# Nanobody mutations at a helix-and-loop site on chorismate mutase AroH

The site on chorismate mutase AroH poses a problem of mixed chemistry. Its helices and loops set hydrophobic side chains among charged and polar ones, so a binder has to cover nonpolar surface without leaving buried polar groups unpaired. Every structure here is a prediction, and every change in binding is a computer model's assessment of those structures, not a measurement.

Target sequence: MVRGIRGAITVEEDTPEAIHQATRELLLKMLEANGIQSYEELAAVIFTVTEDLTSAFPAEAARQIGMHRVPLLSAREVPVPGSLPRVIRVLALWNTDTPQDRVRHVYLREAVRLRPDLESAQ

Starting nanobody: QLQLVESGGGLVQAGGSLRLSCTASGFVTRMGWFRQGPGKEREFVASIIVLSGDTYYADSVKGRFTISRDNAKNTLYLQMNSLKSEDTAVYYCATQDPTKPIRPGGGGYVYWGKGTRVTVSS

Residues are numbered sequentially along each chain, not by an antibody scheme. Each mutant is made from, and compared with, the best design so far, called the incumbent.

1. What does T29→R do in the binder's first antigen-binding loop, CDR1, where the threonine only grazes target L28? The mutant scores below the starting design, which remains the incumbent. It cannot be placed on the target with confidence, so its contacts are unknown. A long, charged side chain may be hard to accommodate beside a hydrophobic part of the helix.

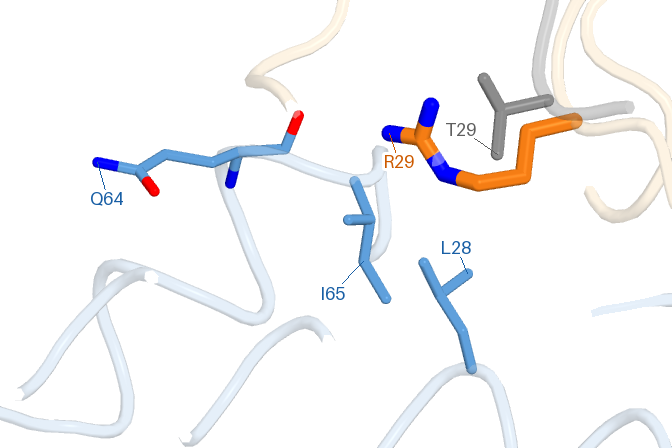
T29→R near target L28, Q64 and I65, with the old side chain in gray, the new one in orange and target residues in blue. These views use one predicted model apiece and draw its polar contacts as dashes; some don't hold up in repeat predictions, and the text doesn't count them.

2. How does L51→Y fare in CDR2? The binder's leucine nestles against target L31, Q37, S38 and Y39, and its backbone hydrogen-bonds to that of Y39. With tyrosine, the modelled interaction gets weaker. No reliable binding geometry emerges, possibly because the rigid ring and its hydroxyl fit poorly in the space leucine occupies.

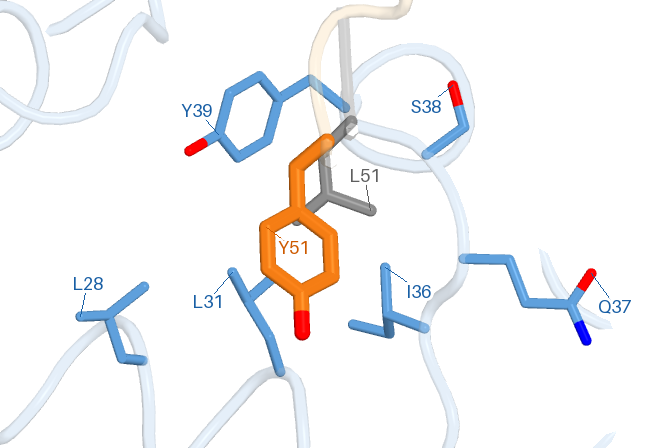
L51→Y with target L28, L31, I36, Q37, S38 and Y39.

3. What about L51→I, which puts an isomer of leucine at the same contact with target L31 and Q37 to Y39? This mutant is predicted to bind more weakly than the incumbent, and its placement is uncertain. Size and hydrophobicity hardly change, so shape is the likely cause: isoleucine branches one carbon closer to the backbone.

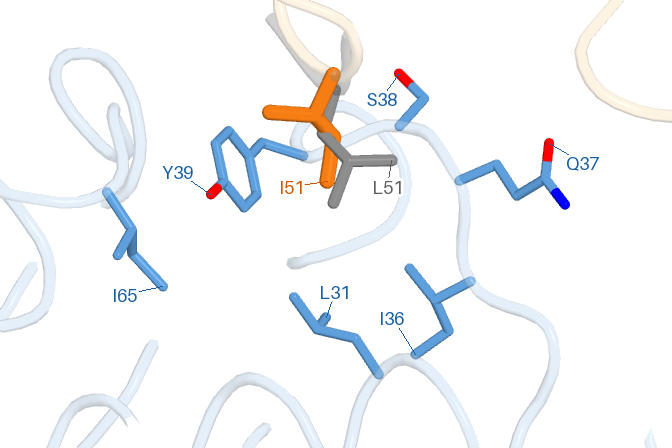
L51→I with target L31, I36, Q37, S38, Y39 and I65.

4. What follows from P101→Y in CDR3, where the binder's proline rests against the target's helical residues R24 and Q64? The result is inferior by the score. There is no dependable model of the complex to inspect, but tyrosine adds bulk and removes proline's restraint on the backbone, and either could unsettle the loop.

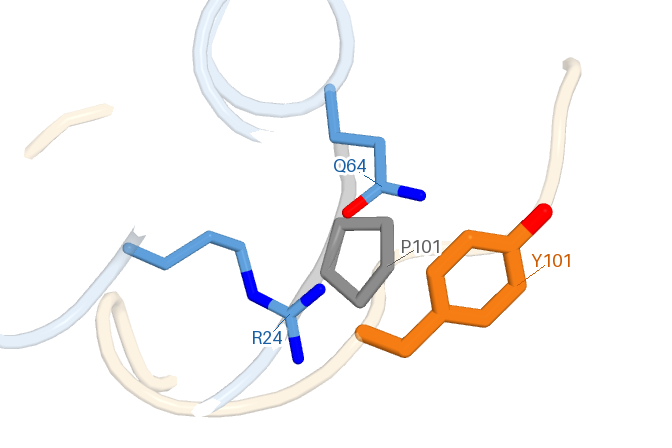
P101→Y beside target R24 and Q64.

5. Does I102→Q change anything? The binder's isoleucine lies against target I65 and shares a main-chain hydrogen bond with target Q64. The mutant scores about level with the incumbent and is not kept. Glutamine preserves both interactions, while binder S52 settles against target Y39. This position apparently does not require a hydrophobic side chain.

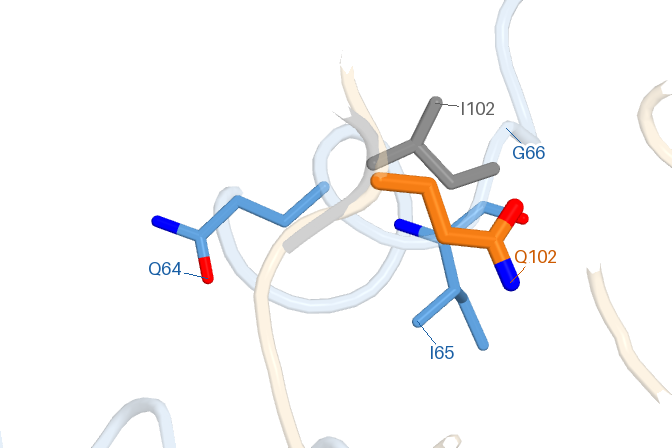
I102→Q with target Q64, I65 and G66.

6. How does P101→N, a small polar replacement, compare with the proline that touches target R24 and Q64? It scores below the incumbent, and the prediction gives no trustworthy arrangement of the two proteins. Since asparagine is much smaller than tyrosine, the loss of the proline ring is a more plausible common cause than bulk.

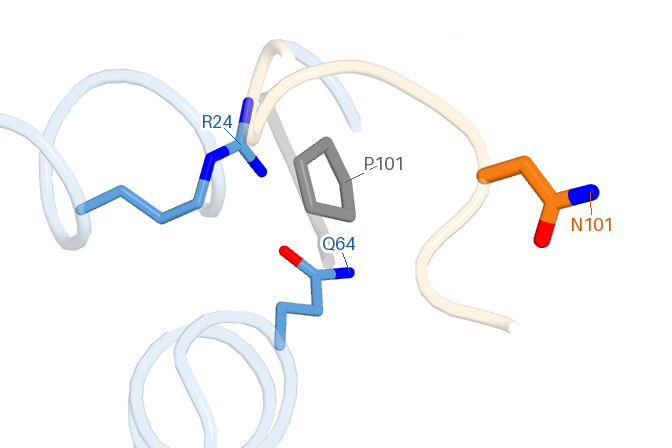
P101→N laid onto the earlier design's pose, with target R24 and Q64.

7. What happens with I102→P, at the residue that contacts target I65 and bonds to the backbone of target Q64? Predicted binding weakens, and the binder's position becomes uncertain. Proline lacks an amide hydrogen and restricts backbone angles, so it may disrupt the main-chain pairing that both isoleucine and glutamine allow.

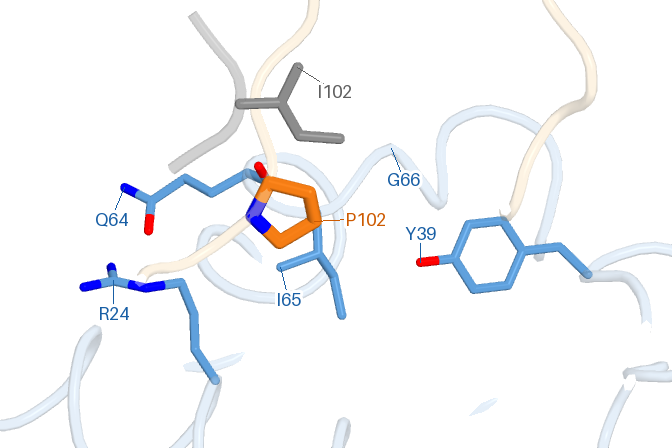
I102→P laid onto the earlier design's pose, with target R24, Y39, Q64, I65 and G66.

8. What is the effect of S52→V in CDR2, where serine lightly brushes target Y39 and G66? By the score, valine is inferior. Its contacts cannot be assigned reliably, but a branched side chain may crowd this spot or strain the loop that carries binder L51.

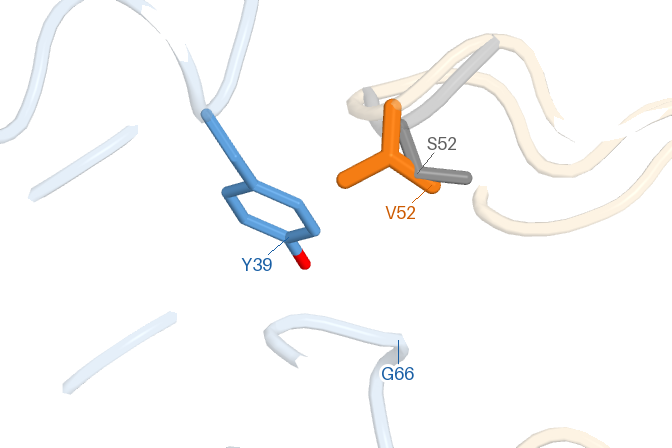
S52→V laid onto the earlier design's pose, with target Y39 and G66.

9. Where does T99→L rank, given that this CDR3 threonine hydrogen-bonds to target R24 through its backbone? The mutant scores above the starting design and becomes the incumbent. Leucine retains that bond and adds packing against target E25. Its longer side chain probably reaches the glutamate's methylene groups, a reminder that charged residues also offer nonpolar surface.

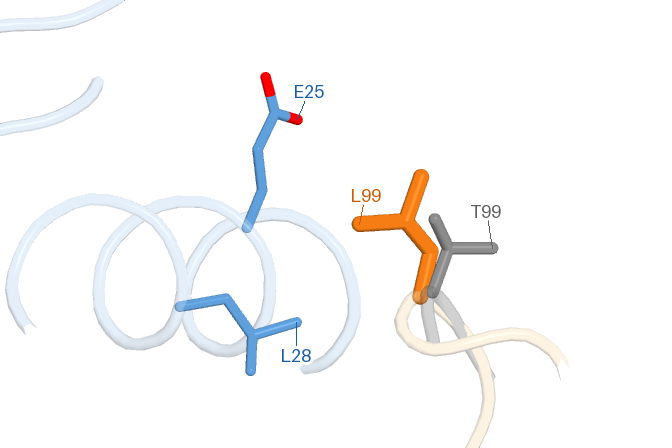
T99→L with target E25 and L28.

10. With L99 carried forward, what does D54→Y do? The binder's aspartate forms a salt bridge with R69 in a target loop. The modelled interaction gets weaker, so aspartate stays. Tyrosine makes only glancing contact with R69, which seems too little to repay the lost charge pair.

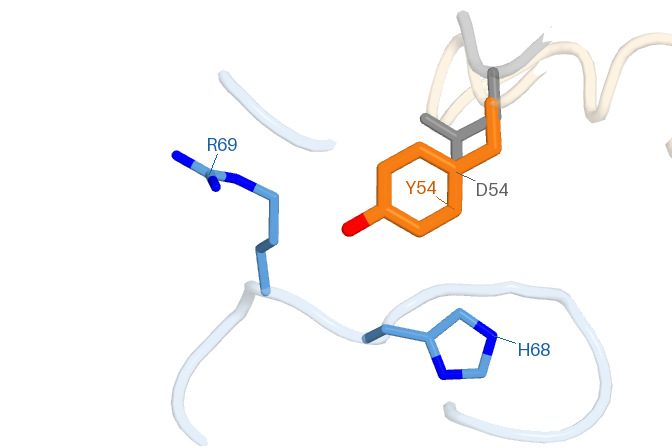
D54→Y beside target H68 and R69.

11. How does S52→A turn out? In the incumbent, the serine just skims target Y39, G66 and R69. The mutant is predicted to bind more tightly, and A52 joins L99 in the new incumbent. Alanine sits against Y39. Dropping the hydroxyl likely makes this residue easier to bury, without the branching that valine brings.

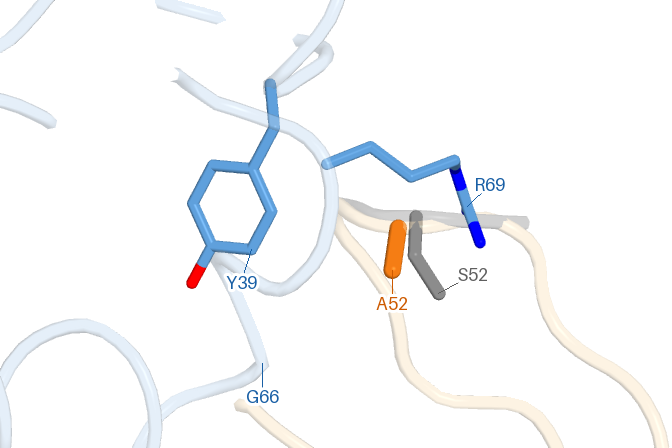
S52→A with target Y39, G66 and R69.

12. What comes of P101→Q, which puts a flexible amide side chain where proline meets target R24 and Q64? The mutant scores far below the incumbent. Glutamine holds no lasting contact with the target, and binder I102 loses its backbone bond to Q64. New packing appears between binder I49 and target G66, and between binder P98 and target L28, but does not compensate. This suggests that proline also holds its neighbor in position.

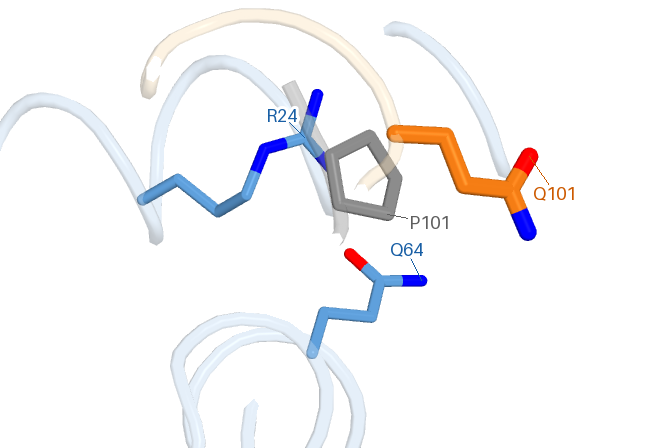
P101→Q beside target R24 and Q64.

13. Does R30→V matter, at a CDR1 arginine with no persistent target contact? The mutant is superior by the score and takes over as incumbent, carrying V30, A52 and L99. Valine makes no persistent contact either, so the contacts do not explain the gain. An indirect effect on loop shape or charge is possible.

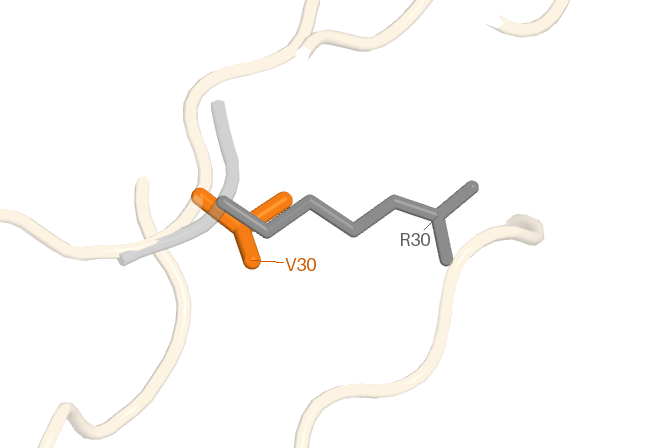
R30→V, with no target residue close enough to be drawn.

14. What does L51→S do to the design? The leucine still fits against target L31, Q37, S38 and Y39, with its main chain bonded to Y39. The mutant is predicted to bind much more weakly and is set aside. The binder adopts a different pose, in which serine hydrogen-bonds to the backbone of target Q64. A small polar residue presumably cannot supply the packing that anchors the original arrangement.

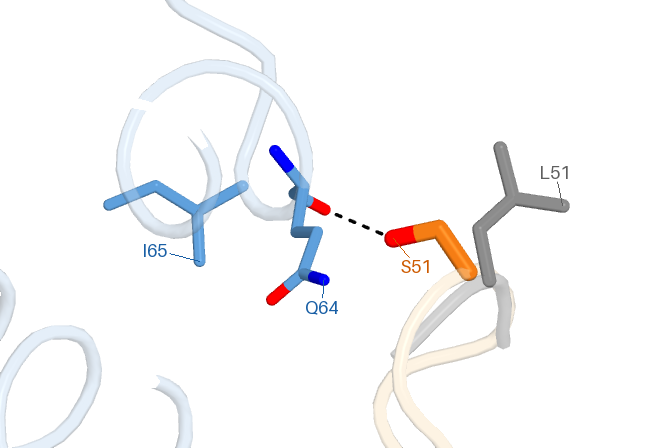
L51→S with the old binder laid onto the new pose, showing target Q64 and I65.

15. How does P101→T compare, with a residue of roughly proline's size at the contact with target R24 and Q64? The modelled interaction is weaker than the incumbent's. Threonine still leans on Q64 but no longer on R24. Together with the other replacements here, this points to proline's ring shape and backbone restraint as the useful features.

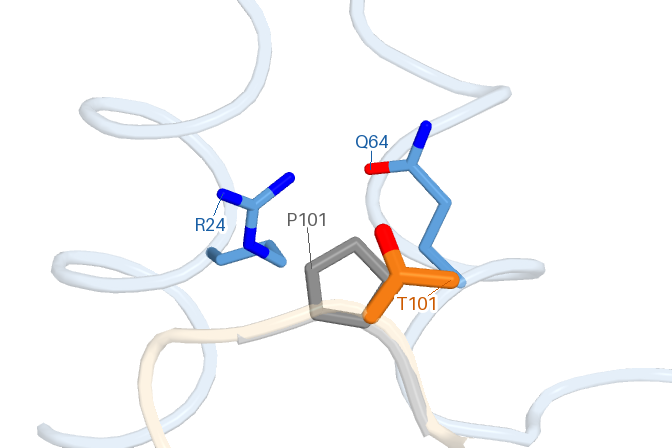
P101→T beside target R24 and Q64.

16. What does V50→L bring to CDR2, where valine makes only marginal contact with target Q37? The score is essentially unchanged, and the incumbent keeps valine. Leucine's contact with Q37 is just as marginal, so the extra carbon seems to find nothing further to cover.

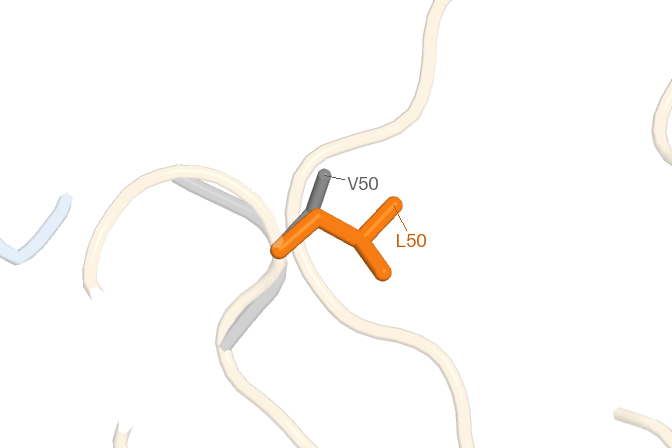
V50→L, with no target residue near enough to be drawn.

The best design overall is R30→V + S52→A + T99→L. It scores far above the starting nanobody, and its interface is predicted with confidence.

Final nanobody: QLQLVESGGGLVQAGGSLRLSCTASGFVTVMGWFRQGPGKEREFVASIIVLAGDTYYADSVKGRFTISRDNAKNTLYLQMNSLKSEDTAVYYCATQDPLKPIRPGGGGYVYWGKGTRVTVSS

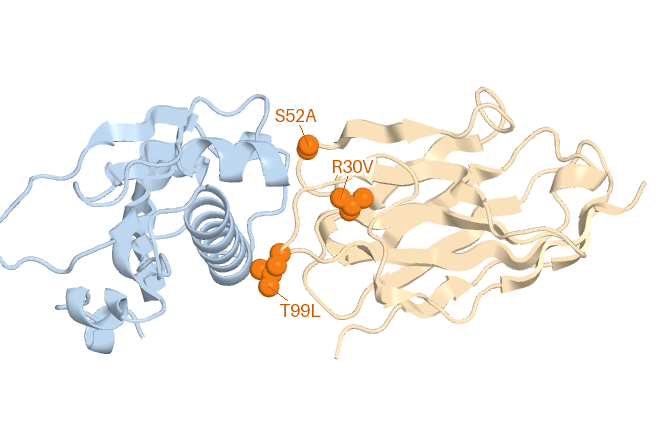
The whole final complex, with the target in pale blue, the binder in pale orange and the side chains that differ from the start as orange spheres.

For this target, the predictions favor a binder built around two closely fitted residues. Binder L51 packs against target L31 and Q37 to Y39 while pairing with the Y39 backbone, and aromatic, small polar and even isomeric replacements all score below it. Binder P101 meets target R24 and Q64, and outranks tyrosine, asparagine, glutamine and threonine. Next to it, position 102 accepts isoleucine or glutamine, both of which keep the backbone bond to target Q64.

Around these, the predictions favor a small nonpolar alanine at binder position 52 against target Y39, an acidic residue at 54 opposite target R69, and a leucine at 99 that reaches target E25. Valine is preferred to arginine at 30, for reasons the contacts leave open, while valine and leucine serve about equally at 50. Binder F27 lies against target L28 and E32, and binder N71 packs against target Q37 and hydrogen-bonds to its backbone, though no mutant tests either residue. The models argue against replacing L51 or P101, giving up the salt bridge at 54, or introducing arginine at 29, valine at 52 or proline at 102.